The target was an excisionase family DNA binding domain-containing protein from Bacteroidales.

Target sequence: MMNRCRNFMEIIPERLYSVSEAARLLDVHRCTIYTYISLSERPLPFIRLLQSDRLSFQGTDLIAFKSAGLPKKGRKRK

Starting nanobody (VHH), numbered sequentially along the chain: QVQLVESGGGLVQAGGSLRLSCAASGITSIIIEMAWYRQDPGKQRALVARILRGGSTKYDDSVKGRFTISRDNAKNTVHLQMNSLKPEDTAVYYCNAFLMDDMKTYWGQGTQVTVSS

Predicted structure:
Amino acid sequence: MMNRCRNFMEIIPERLYSVSEAARLLDVHRCTIYTYISLSERPLPFIRLLQSDRLSFQGTDLIAFKSAGLPKKGRKRK
Amino acid sequence: QVQLVESGGGLVQAGGSLRLSCAASGITSIIIEMAWYRQDPGKQRALVARILRGGSTKYDDSVKGRFTISRDNAKNTVHLQMNSLKPEDTAVYYCNAFLMDDMKTYWGQGTQVTVSS
């Protein structure tokens, strides 16, 4: 349907986002999201449900993480 | 091999306290989440509390203000301080750890908590 949102995307504080959505919203690769959750300082908080191996991110956490500045050493090239 | 061993369970009277501990061994990667789950007979395991590597916590509403989760990253241990225990807290409690490199969770064998009225 919508292959790419060319307009600005606003992070909705109450919404849960997937790894792919979080990567798009933060303009990083999916692998970088996994690096962010493993950081020793200021890791990106996540939610994991037992019935699913999926990770979810609350919009408030994504907003706070982005506002504090994206960690450079958390990025990976792939 | 990754192993999780729970301890600290047992029988306690209502209003009492217990401290559960879980030690992880065989760890070859970062443990990004440690958690306590409970299982009631005939039900699926339910999250009680979890703590992320950075210290962020989440609690089931029924235990907020009574239970405190903490972790010692150097020892790869997680604790659950259970205060003001109620009979409905009776369950088998399981330790769970989520490791970064293999993206897998690991479970302990469980420890029984029984709260008598």
């Amino acid at each position: 349907m919508m292959n790419r949102c060319r307009n600005f995307m606003e992070i909705i504080p109450e919404r849960l986002y997937s790894v792919s959505e979080a990567a798009r919203l933060l303009d990083v690769h999916r692998c970088t999201i996994y690096t962010y959750i493993s950081l020793s300082e200021r890791p990106l908080p996540f939610i994991r449900l037992l019935q699913s191996d999926r990770l979810s991110f609350q919009g408030t956490d994504l907003i706070a993480f982005k506002s504090a500045g994206l960690p450079k050493k958390g990025r990976k090239r792939k | 091999q990754v192993q999780l061993v729970e301890s600290g369970g047992g029988l306690v009277q209502a209003g009492g306290s217990l401290r559960l501990s879980c030690a992880a061994s065989g760890i070859t990667s970062i443990i990004i989440e440690m958690a306590w789950y409970r299982q009631d007979p005939g039900k699926q395991r339910a999250l009680v509390a979890r703590i992320l590597r950075g210290g962020s916590t989440k609690y089931d509403d029924s235990v907020k203000g009574r239970f405190t989760i903490s972790r010692d990253n150097a020892k790869n241990t997680v604790h659950l301080q259970m205060n003001s225990l109620k009979p409905e807290d009776t369950a088998v409690y399981y330790c769970n750890a989520f490791l970064m490199d293999d993206m897998k969770t690991y479970w302990g064998q469980g420890t029984q908590v029984t709260v008598s009225s």

All structures and binding effects here were computed, and none was observed in an experiment.

## Mutant 1: R53N/F98R

R53N/F98R was predicted to be highly detrimental to binding, relative to the starting sequence. The binder's Arg53 (CDR2) had rested against target Ser40, and its Phe98 (CDR3) against target Phe46, Arg48 and Leu55. The mutant could not be placed reliably on the target. An arginine at 98 would bring positive charge beside target Arg48, a plausible penalty, but this pair could not apportion the blame.

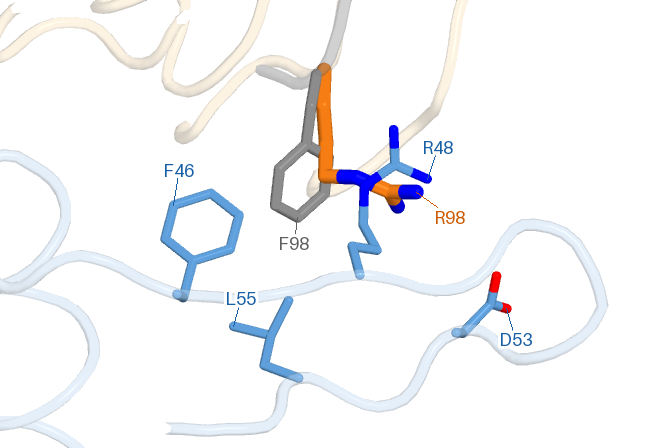
F98R near target Phe46, Arg48 and Leu55, with the mutant laid onto the earlier design's pose (old side chain gray, new one orange, target residues blue). The close-ups each come from a single predicted structure, whose polar contacts are dashed; the description keeps to bonds found in a majority of the models.

## Mutant 2: L52I/T105N

Next to the parent sequence, still the starting design, L52I/T105N bound worse in the prediction. Binder Leu52 (CDR2) had lain against target Pro45 and Phe46, while Thr105 (CDR3) only grazed target Arg48. Isoleucine branches closer to the backbone than leucine, and asparagine is more polar than threonine. With no dependable model of the complex, neither change could be singled out.

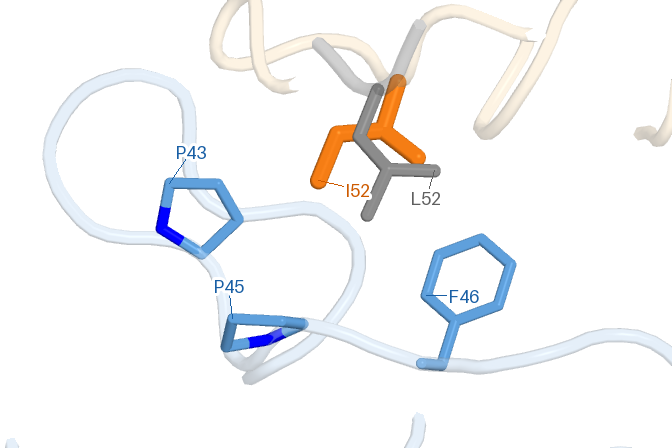
L52I beside target Pro43, Pro45 and Phe46.

## Mutant 3: E33Q

The E33Q mutant was expected to bind far less tightly than the parent sequence. Binder Glu33 (CDR1) had formed a salt bridge with target Arg48 and leaned on target Phe46, whereas the glutamine version found no well-defined binding position. Glutamine keeps nearly the same shape but lacks the negative charge, which suggested that the charge pairing was an anchor of the interface.

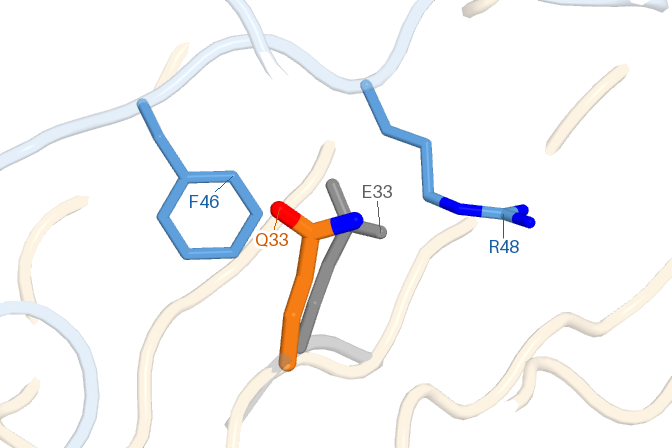
E33Q with target Phe46 and Arg48.

## Mutant 4: L52V/M100S

L52V/M100S was likely to be about neutral for binding, relative to the parent sequence. The binder's Val52 kept no consistent contact where leucine had met target Pro45 and Phe46. In CDR3, Ser100 merely brushed target Ser38, where methionine had covered the helical residues Tyr34, Ile37 and Ser38. Meanwhile, binder Phe98 and Met103 both picked up contact with target Ile37, which may have offset the losses. The substitutions were not kept.

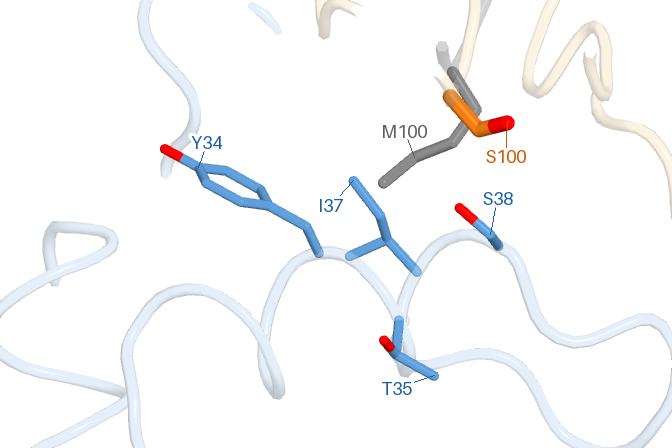
M100S facing target Tyr34, Ile37 and Ser38.

## Mutant 5: F98L

Compared with the parent sequence, F98L was computed to bind worse. The ring of binder Phe98 had sat against target Phe46, Arg48 and Leu55, and with leucine the placement became uncertain. Hydrophobicity alone therefore seemed insufficient. A flat aromatic ring can lie against both another ring and an arginine's guanidinium group, which a smaller, branched side chain does less well.

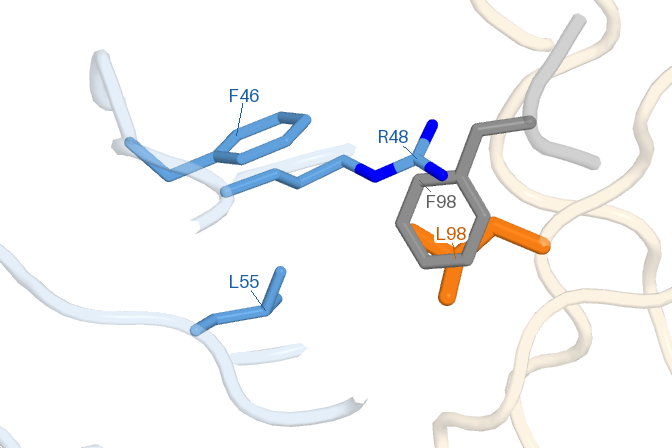
F98L among target Phe46, Arg48 and Leu55.

## Mutant 6: I32W

The I32W mutant was predicted to hold the target much less tightly than the parent sequence. Binder Ile32 (CDR1) had nestled against target Ile37 and Phe46, and the tryptophan version yielded no trustworthy complex. Although both side chains are hydrophobic, the rigid indole was probably too bulky for the space between the target's helix and loop.

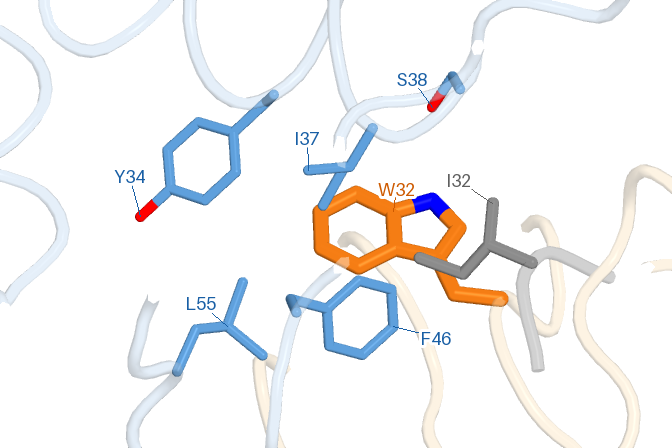
I32W near target Ile37, Ser38 and Phe46.

## Mutant 7: L52Y/S56F

Relative to the parent sequence, L52Y/S56F was likely detrimental to binding. Both substitutions lay in CDR2, where Leu52 had contacted target Pro45 and Phe46, and Ser56 had just reached Pro45. Aromatic rings often stack well on proline, but this mutant did not settle into a clear arrangement. Adding both rings may have crowded the target loop, though either alone could have been responsible.

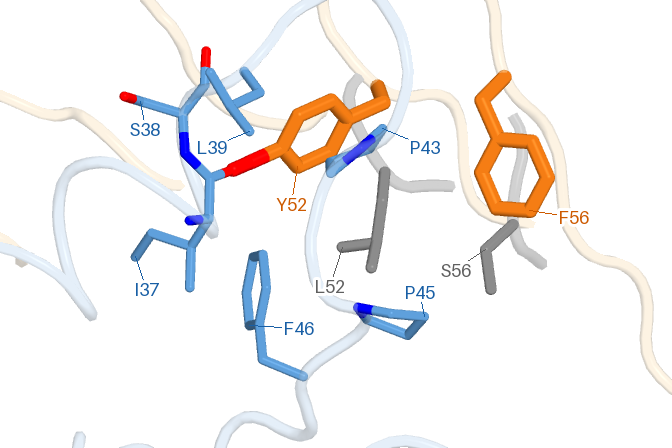
L52Y/S56F around target Pro43, Pro45 and Phe46.

## Mutant 8: G54N/T105L

G54N/T105L bound worse than the parent sequence in the calculations. The replaced binder residues were both peripheral, with Gly54 (CDR2) skimming target Pro43 and Thr105 skimming target Arg48. Such light contacts did not explain the decline, and the mutant's position on the target was unresolved. Glycine permits unusual backbone angles, so a change in loop shape was one possibility.

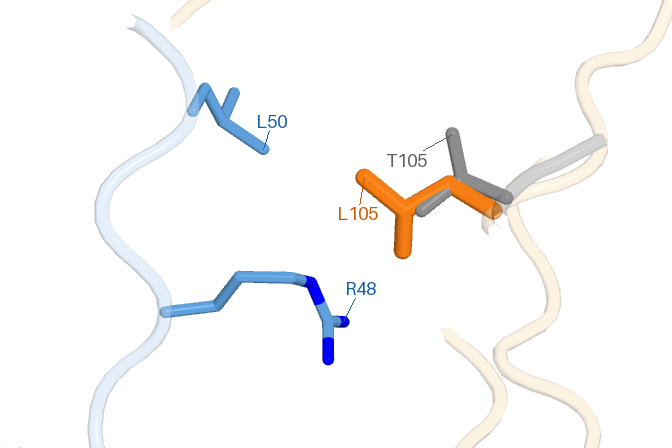
T105L near target Arg48 and Leu50.

## Mutant 9: R53K

The R53K mutant was expected to bind less tightly than the parent sequence. Binder Arg53 had lain along target Ser40, and the lysine version could not be positioned with confidence. Since the positive charge was preserved, the inference was that arginine's flat guanidinium group mattered, with its longer reach and greater hydrogen-bonding capacity.

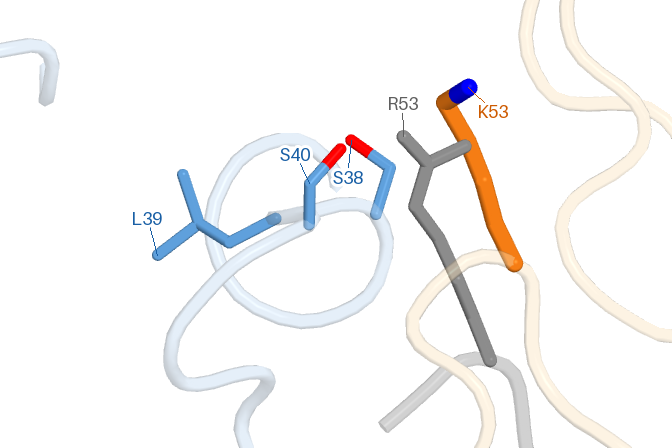
R53K beside target Ser38, Leu39 and Ser40.

## Mutant 10: L52F/T105V

L52F/T105V was predicted to be strongly detrimental, relative to the parent sequence. Phenylalanine enlarged the binder side chain facing target Pro45 and Phe46, while valine removed the hydroxyl of Thr105, at the fringe of target Arg48. No reliable complex emerged. Crowding at 52 would also fit the earlier tyrosine mutant, but a cost from losing the hydroxyl could not be excluded.

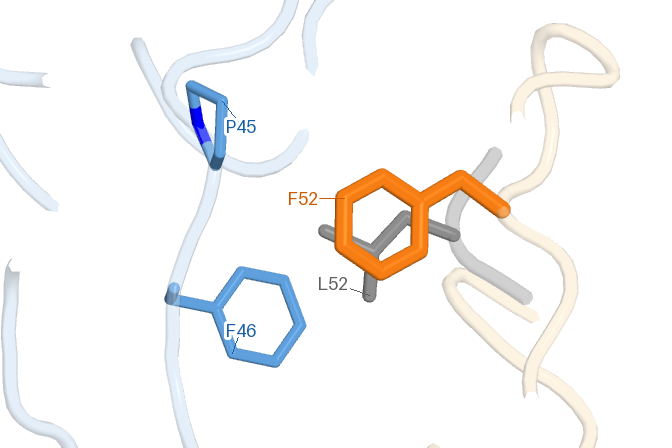
L52F against target Pro45 and Phe46.

## Mutant 11: L52F/K58H

Next to the parent sequence, L52F/K58H was modelled as binding worse. Besides the ring facing target Pro45 and Phe46, it put a shorter, mostly uncharged histidine in place of binder Lys58 (CDR2), which had rested on target Ile47. The binding geometry was again uncertain. Every mutant with an aromatic residue at 52 had now fared poorly, although each carried a second substitution.

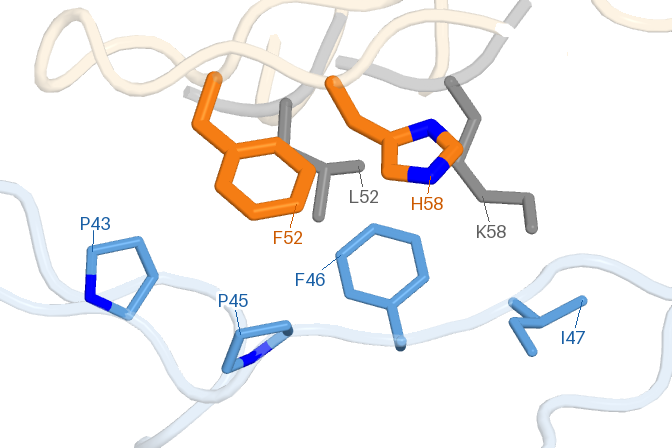
L52F/K58H along target Pro45, Phe46 and Ile47.

## Mutant 12: I32V

The I32V mutant was expected to bind more tightly than the parent sequence. Where binder Ile32 had touched target Ile37 and Phe46, valine touched Ser38 and Phe46, and binder Met100 lost its contact with Ser38. Trimming one carbon may have let CDR1 sit more comfortably against the target helix, though the contacts alone did not account for the gain. I32V was carried forward as the new parent sequence.

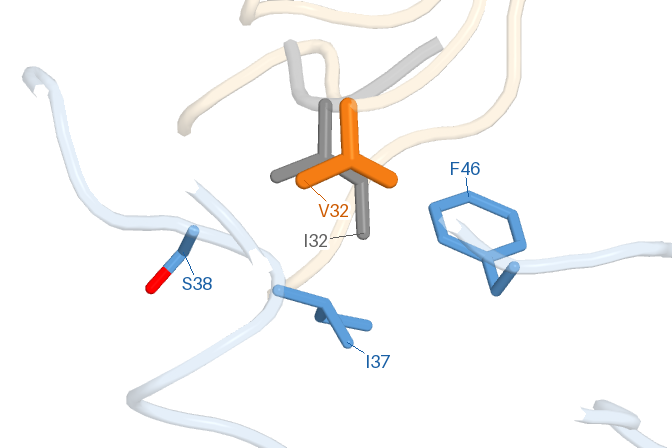
I32V with target Ile37, Ser38 and Phe46.

## Mutant 13: F98R

Relative to the new parent sequence, F98R was likely to be very detrimental to binding. Binder Phe98 had still been seated on target Phe46, Arg48 and Leu55, and the arginine version had no dependable placement. Tested alone, the substitution was sufficient for a large predicted loss. The probable reason was that it removed the ring from a largely nonpolar patch and set a like charge next to target Arg48.

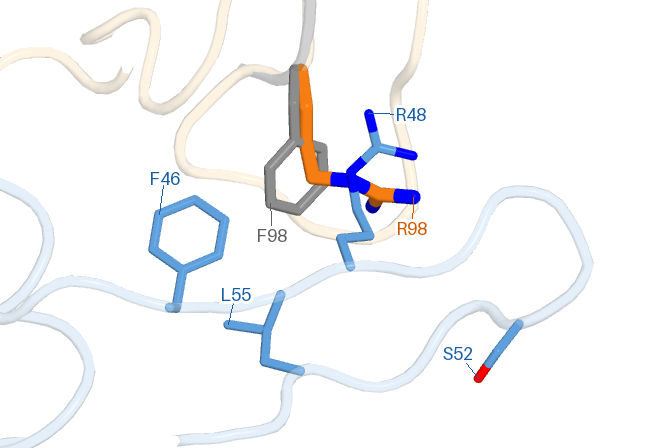
F98R near target Phe46, Arg48 and Leu55, with the mutant laid onto the earlier design's pose.

## Mutant 14: R53N

Compared with the parent sequence, R53N was computed to bind far worse. In this parent, binder Arg53 hydrogen-bonded to the backbone of target Ser38 and Leu39 and lay against Ser38 and Ser40. The mutant's complex was poorly defined. Asparagine can donate hydrogen bonds, but was probably too short to reach this backbone at the end of the helix. Each half of the first mutant had thus been damaging alone in the Val32 background.

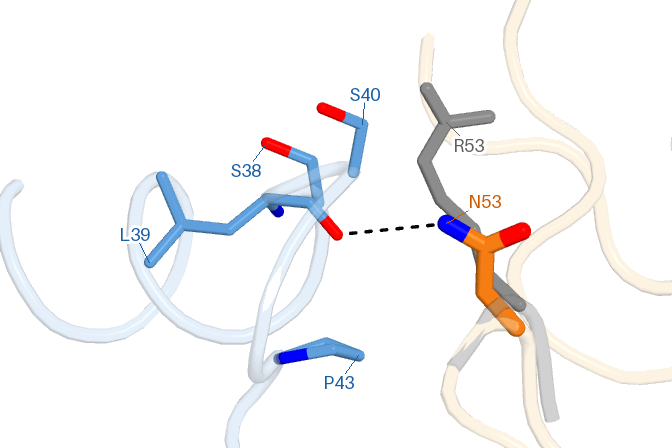
R53N beside target Ser38, Leu39 and Ser40.

## Mutant 15: R53Y

The R53Y mutant was predicted to bind much less tightly than the parent sequence, and no credible arrangement on the target was found. Tyrosine offered more length than asparagine, but a lone hydroxyl on a rigid ring was unlikely to reproduce binder Arg53's hydrogen bonds to the backbone of target Ser38 and Leu39. Together with the lysine and asparagine results, this pointed to a need for the guanidinium group itself.

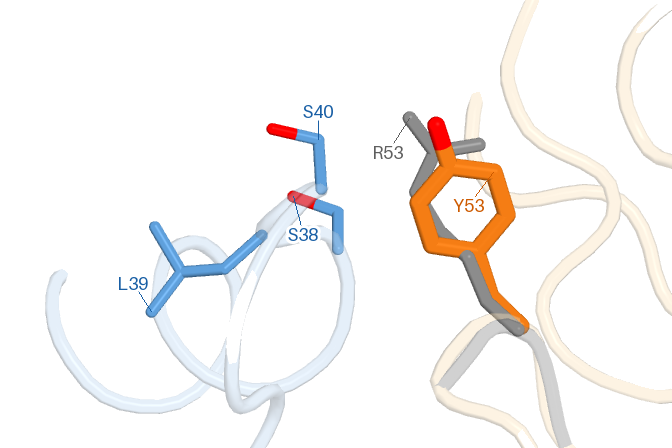
R53Y near target Ser38, Leu39 and Ser40, with the mutant laid onto the earlier design's pose.

## Mutant 16: N96D

N96D was likely detrimental to binding, relative to the parent sequence. Binder Asn96 (CDR3) had hydrogen-bonded to target Arg48. Aspartate turned this into a salt bridge, and binder Thr105 gained a hydrogen bond to the same arginine. These apparently favorable contacts did not explain the outcome. With binder Glu33 already available to pair with Arg48, a second carboxylate may have cost more in lost hydration and repulsion than it returned.

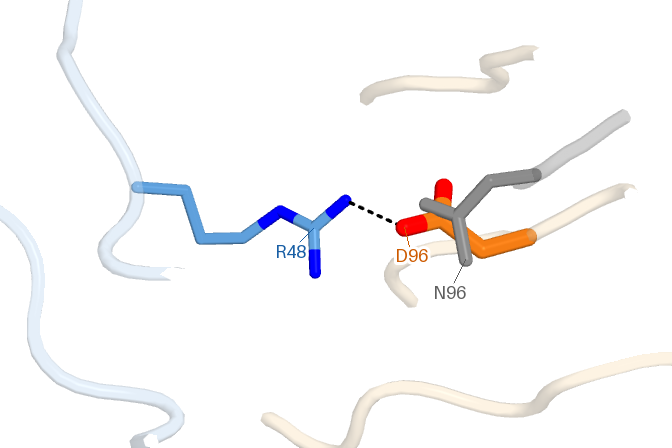
N96D with target Arg48.

## Mutant 17: F98W/T105Y

Next to the parent sequence, F98W/T105Y bound far worse in the prediction. It enlarged two CDR3 side chains: Phe98, which had met target Phe46, Arg48 and Leu55, and Thr105, which lay at the edge of Arg48. The mutant could not be located confidently on the target. Tryptophan preserved aromatic character but may have overfilled the site, and the tyrosine could equally have contributed.

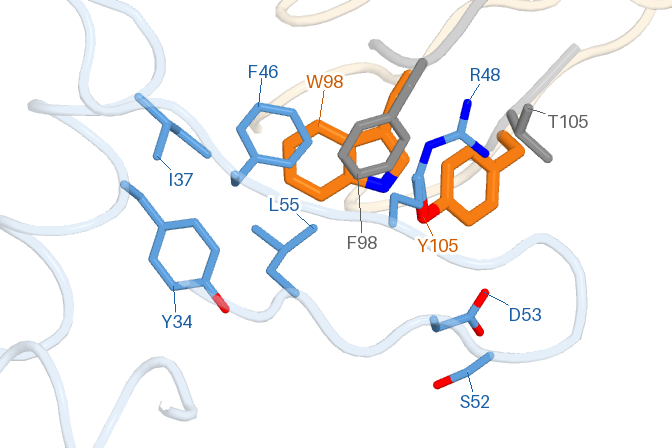
F98W/T105Y around target Phe46, Arg48 and Leu55.

## Mutant 18: S56N/K58R

The S56N/K58R mutant was expected to bind more tightly than the parent sequence. In that parent, binder Ser56 and Lys58 had only grazed target Pro45 and Ile47, respectively. Asn56 now sat firmly against Pro45, and Arg58 against Ile47. The somewhat larger, still polar side chains seemed to close gaps between CDR2 and the target loop, although their separate contributions were unknown. Both joined Val32 in the parent sequence.

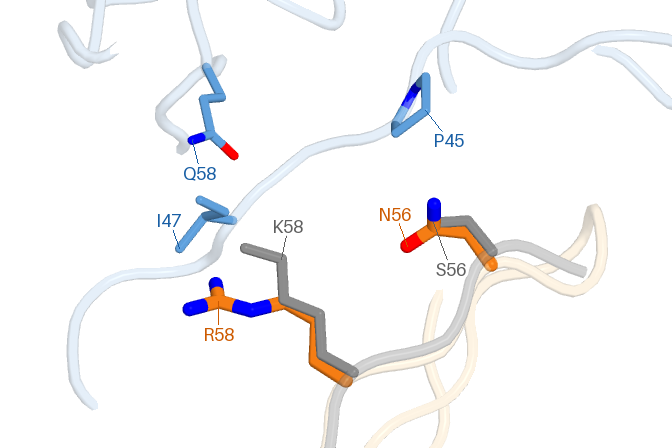
S56N/K58R beside target Pro45, Ile47 and Gln58.

## Mutant 19: V32L

V32L was predicted to be beneficial for binding, relative to the parent sequence. Binder Leu32 kept valine's contacts with target Ser38 and Phe46 and also reached Ile37, while binder Met100 lost its contact with Ile37. Leucine matches the original isoleucine in size but branches farther from the backbone, so shape rather than volume alone appeared to govern the fit. The substitution was kept.

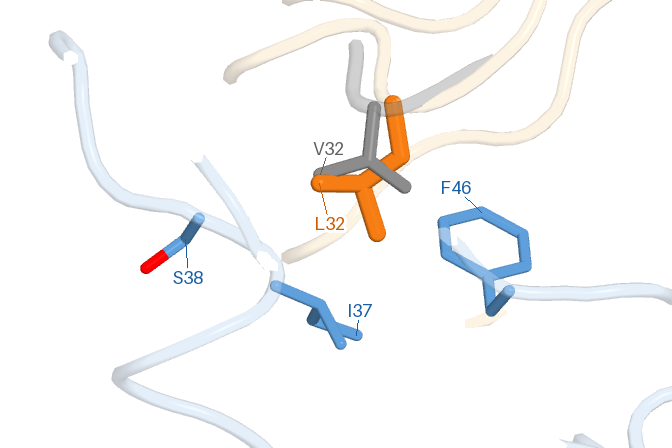
V32L against target Ile37, Ser38 and Phe46.

## Final design and target preferences

The best design carried I32L/S56N/K58R and was predicted to bind far better than the starting sequence, with moderate confidence in its modelled interface.

Final sequence: QVQLVESGGGLVQAGGSLRLSCAASGITSIILEMAWYRQDPGKQRALVARILRGGNTRYDDSVKGRFTISRDNAKNTVHLQMNSLKPEDTAVYYCNAFLMDDMKTYWGQGTQVTVSS

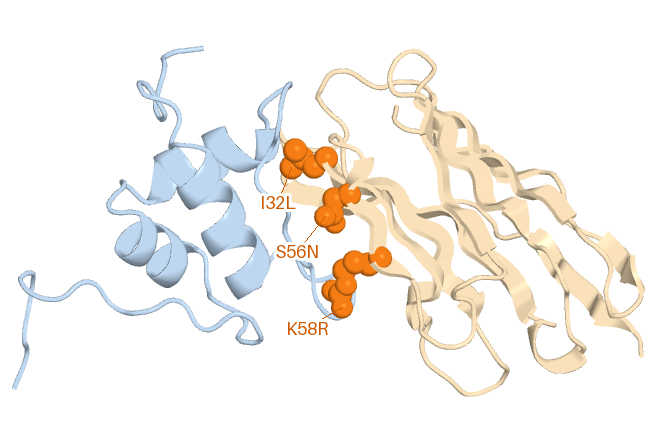
The whole final complex, with the target pale blue, the binder pale orange and the side chains that differ from the start as orange spheres.

The predictions favored a binder built around target Phe46 and Arg48. Binder position 33 needed glutamate's negative charge for Arg48, and position 98 did best with phenylalanine against Phe46, Arg48 and Leu55. Position 53 called for arginine, which reached the backbone of target Ser38 and Leu39. Position 32 suited a moderately sized aliphatic side chain, preferably leucine, against target Ile37, Ser38 and Phe46. Asn56 and Arg58 were favored as a pair along target Pro45 and Ile47. The binder's Arg50 also hydrogen-bonded to the Phe46 backbone, but was never varied, while Leu52 and Met100 could be shortened together with little predicted effect.

The predictions argued against tryptophan at binder position 32, glutamine at 33, lysine, asparagine or tyrosine at 53, leucine or arginine at 98, and an extra negative charge at 96. Aromatic residues at 52, tryptophan at 98 and replacements of Thr105 also looked unfavorable, but were tested only alongside other substitutions.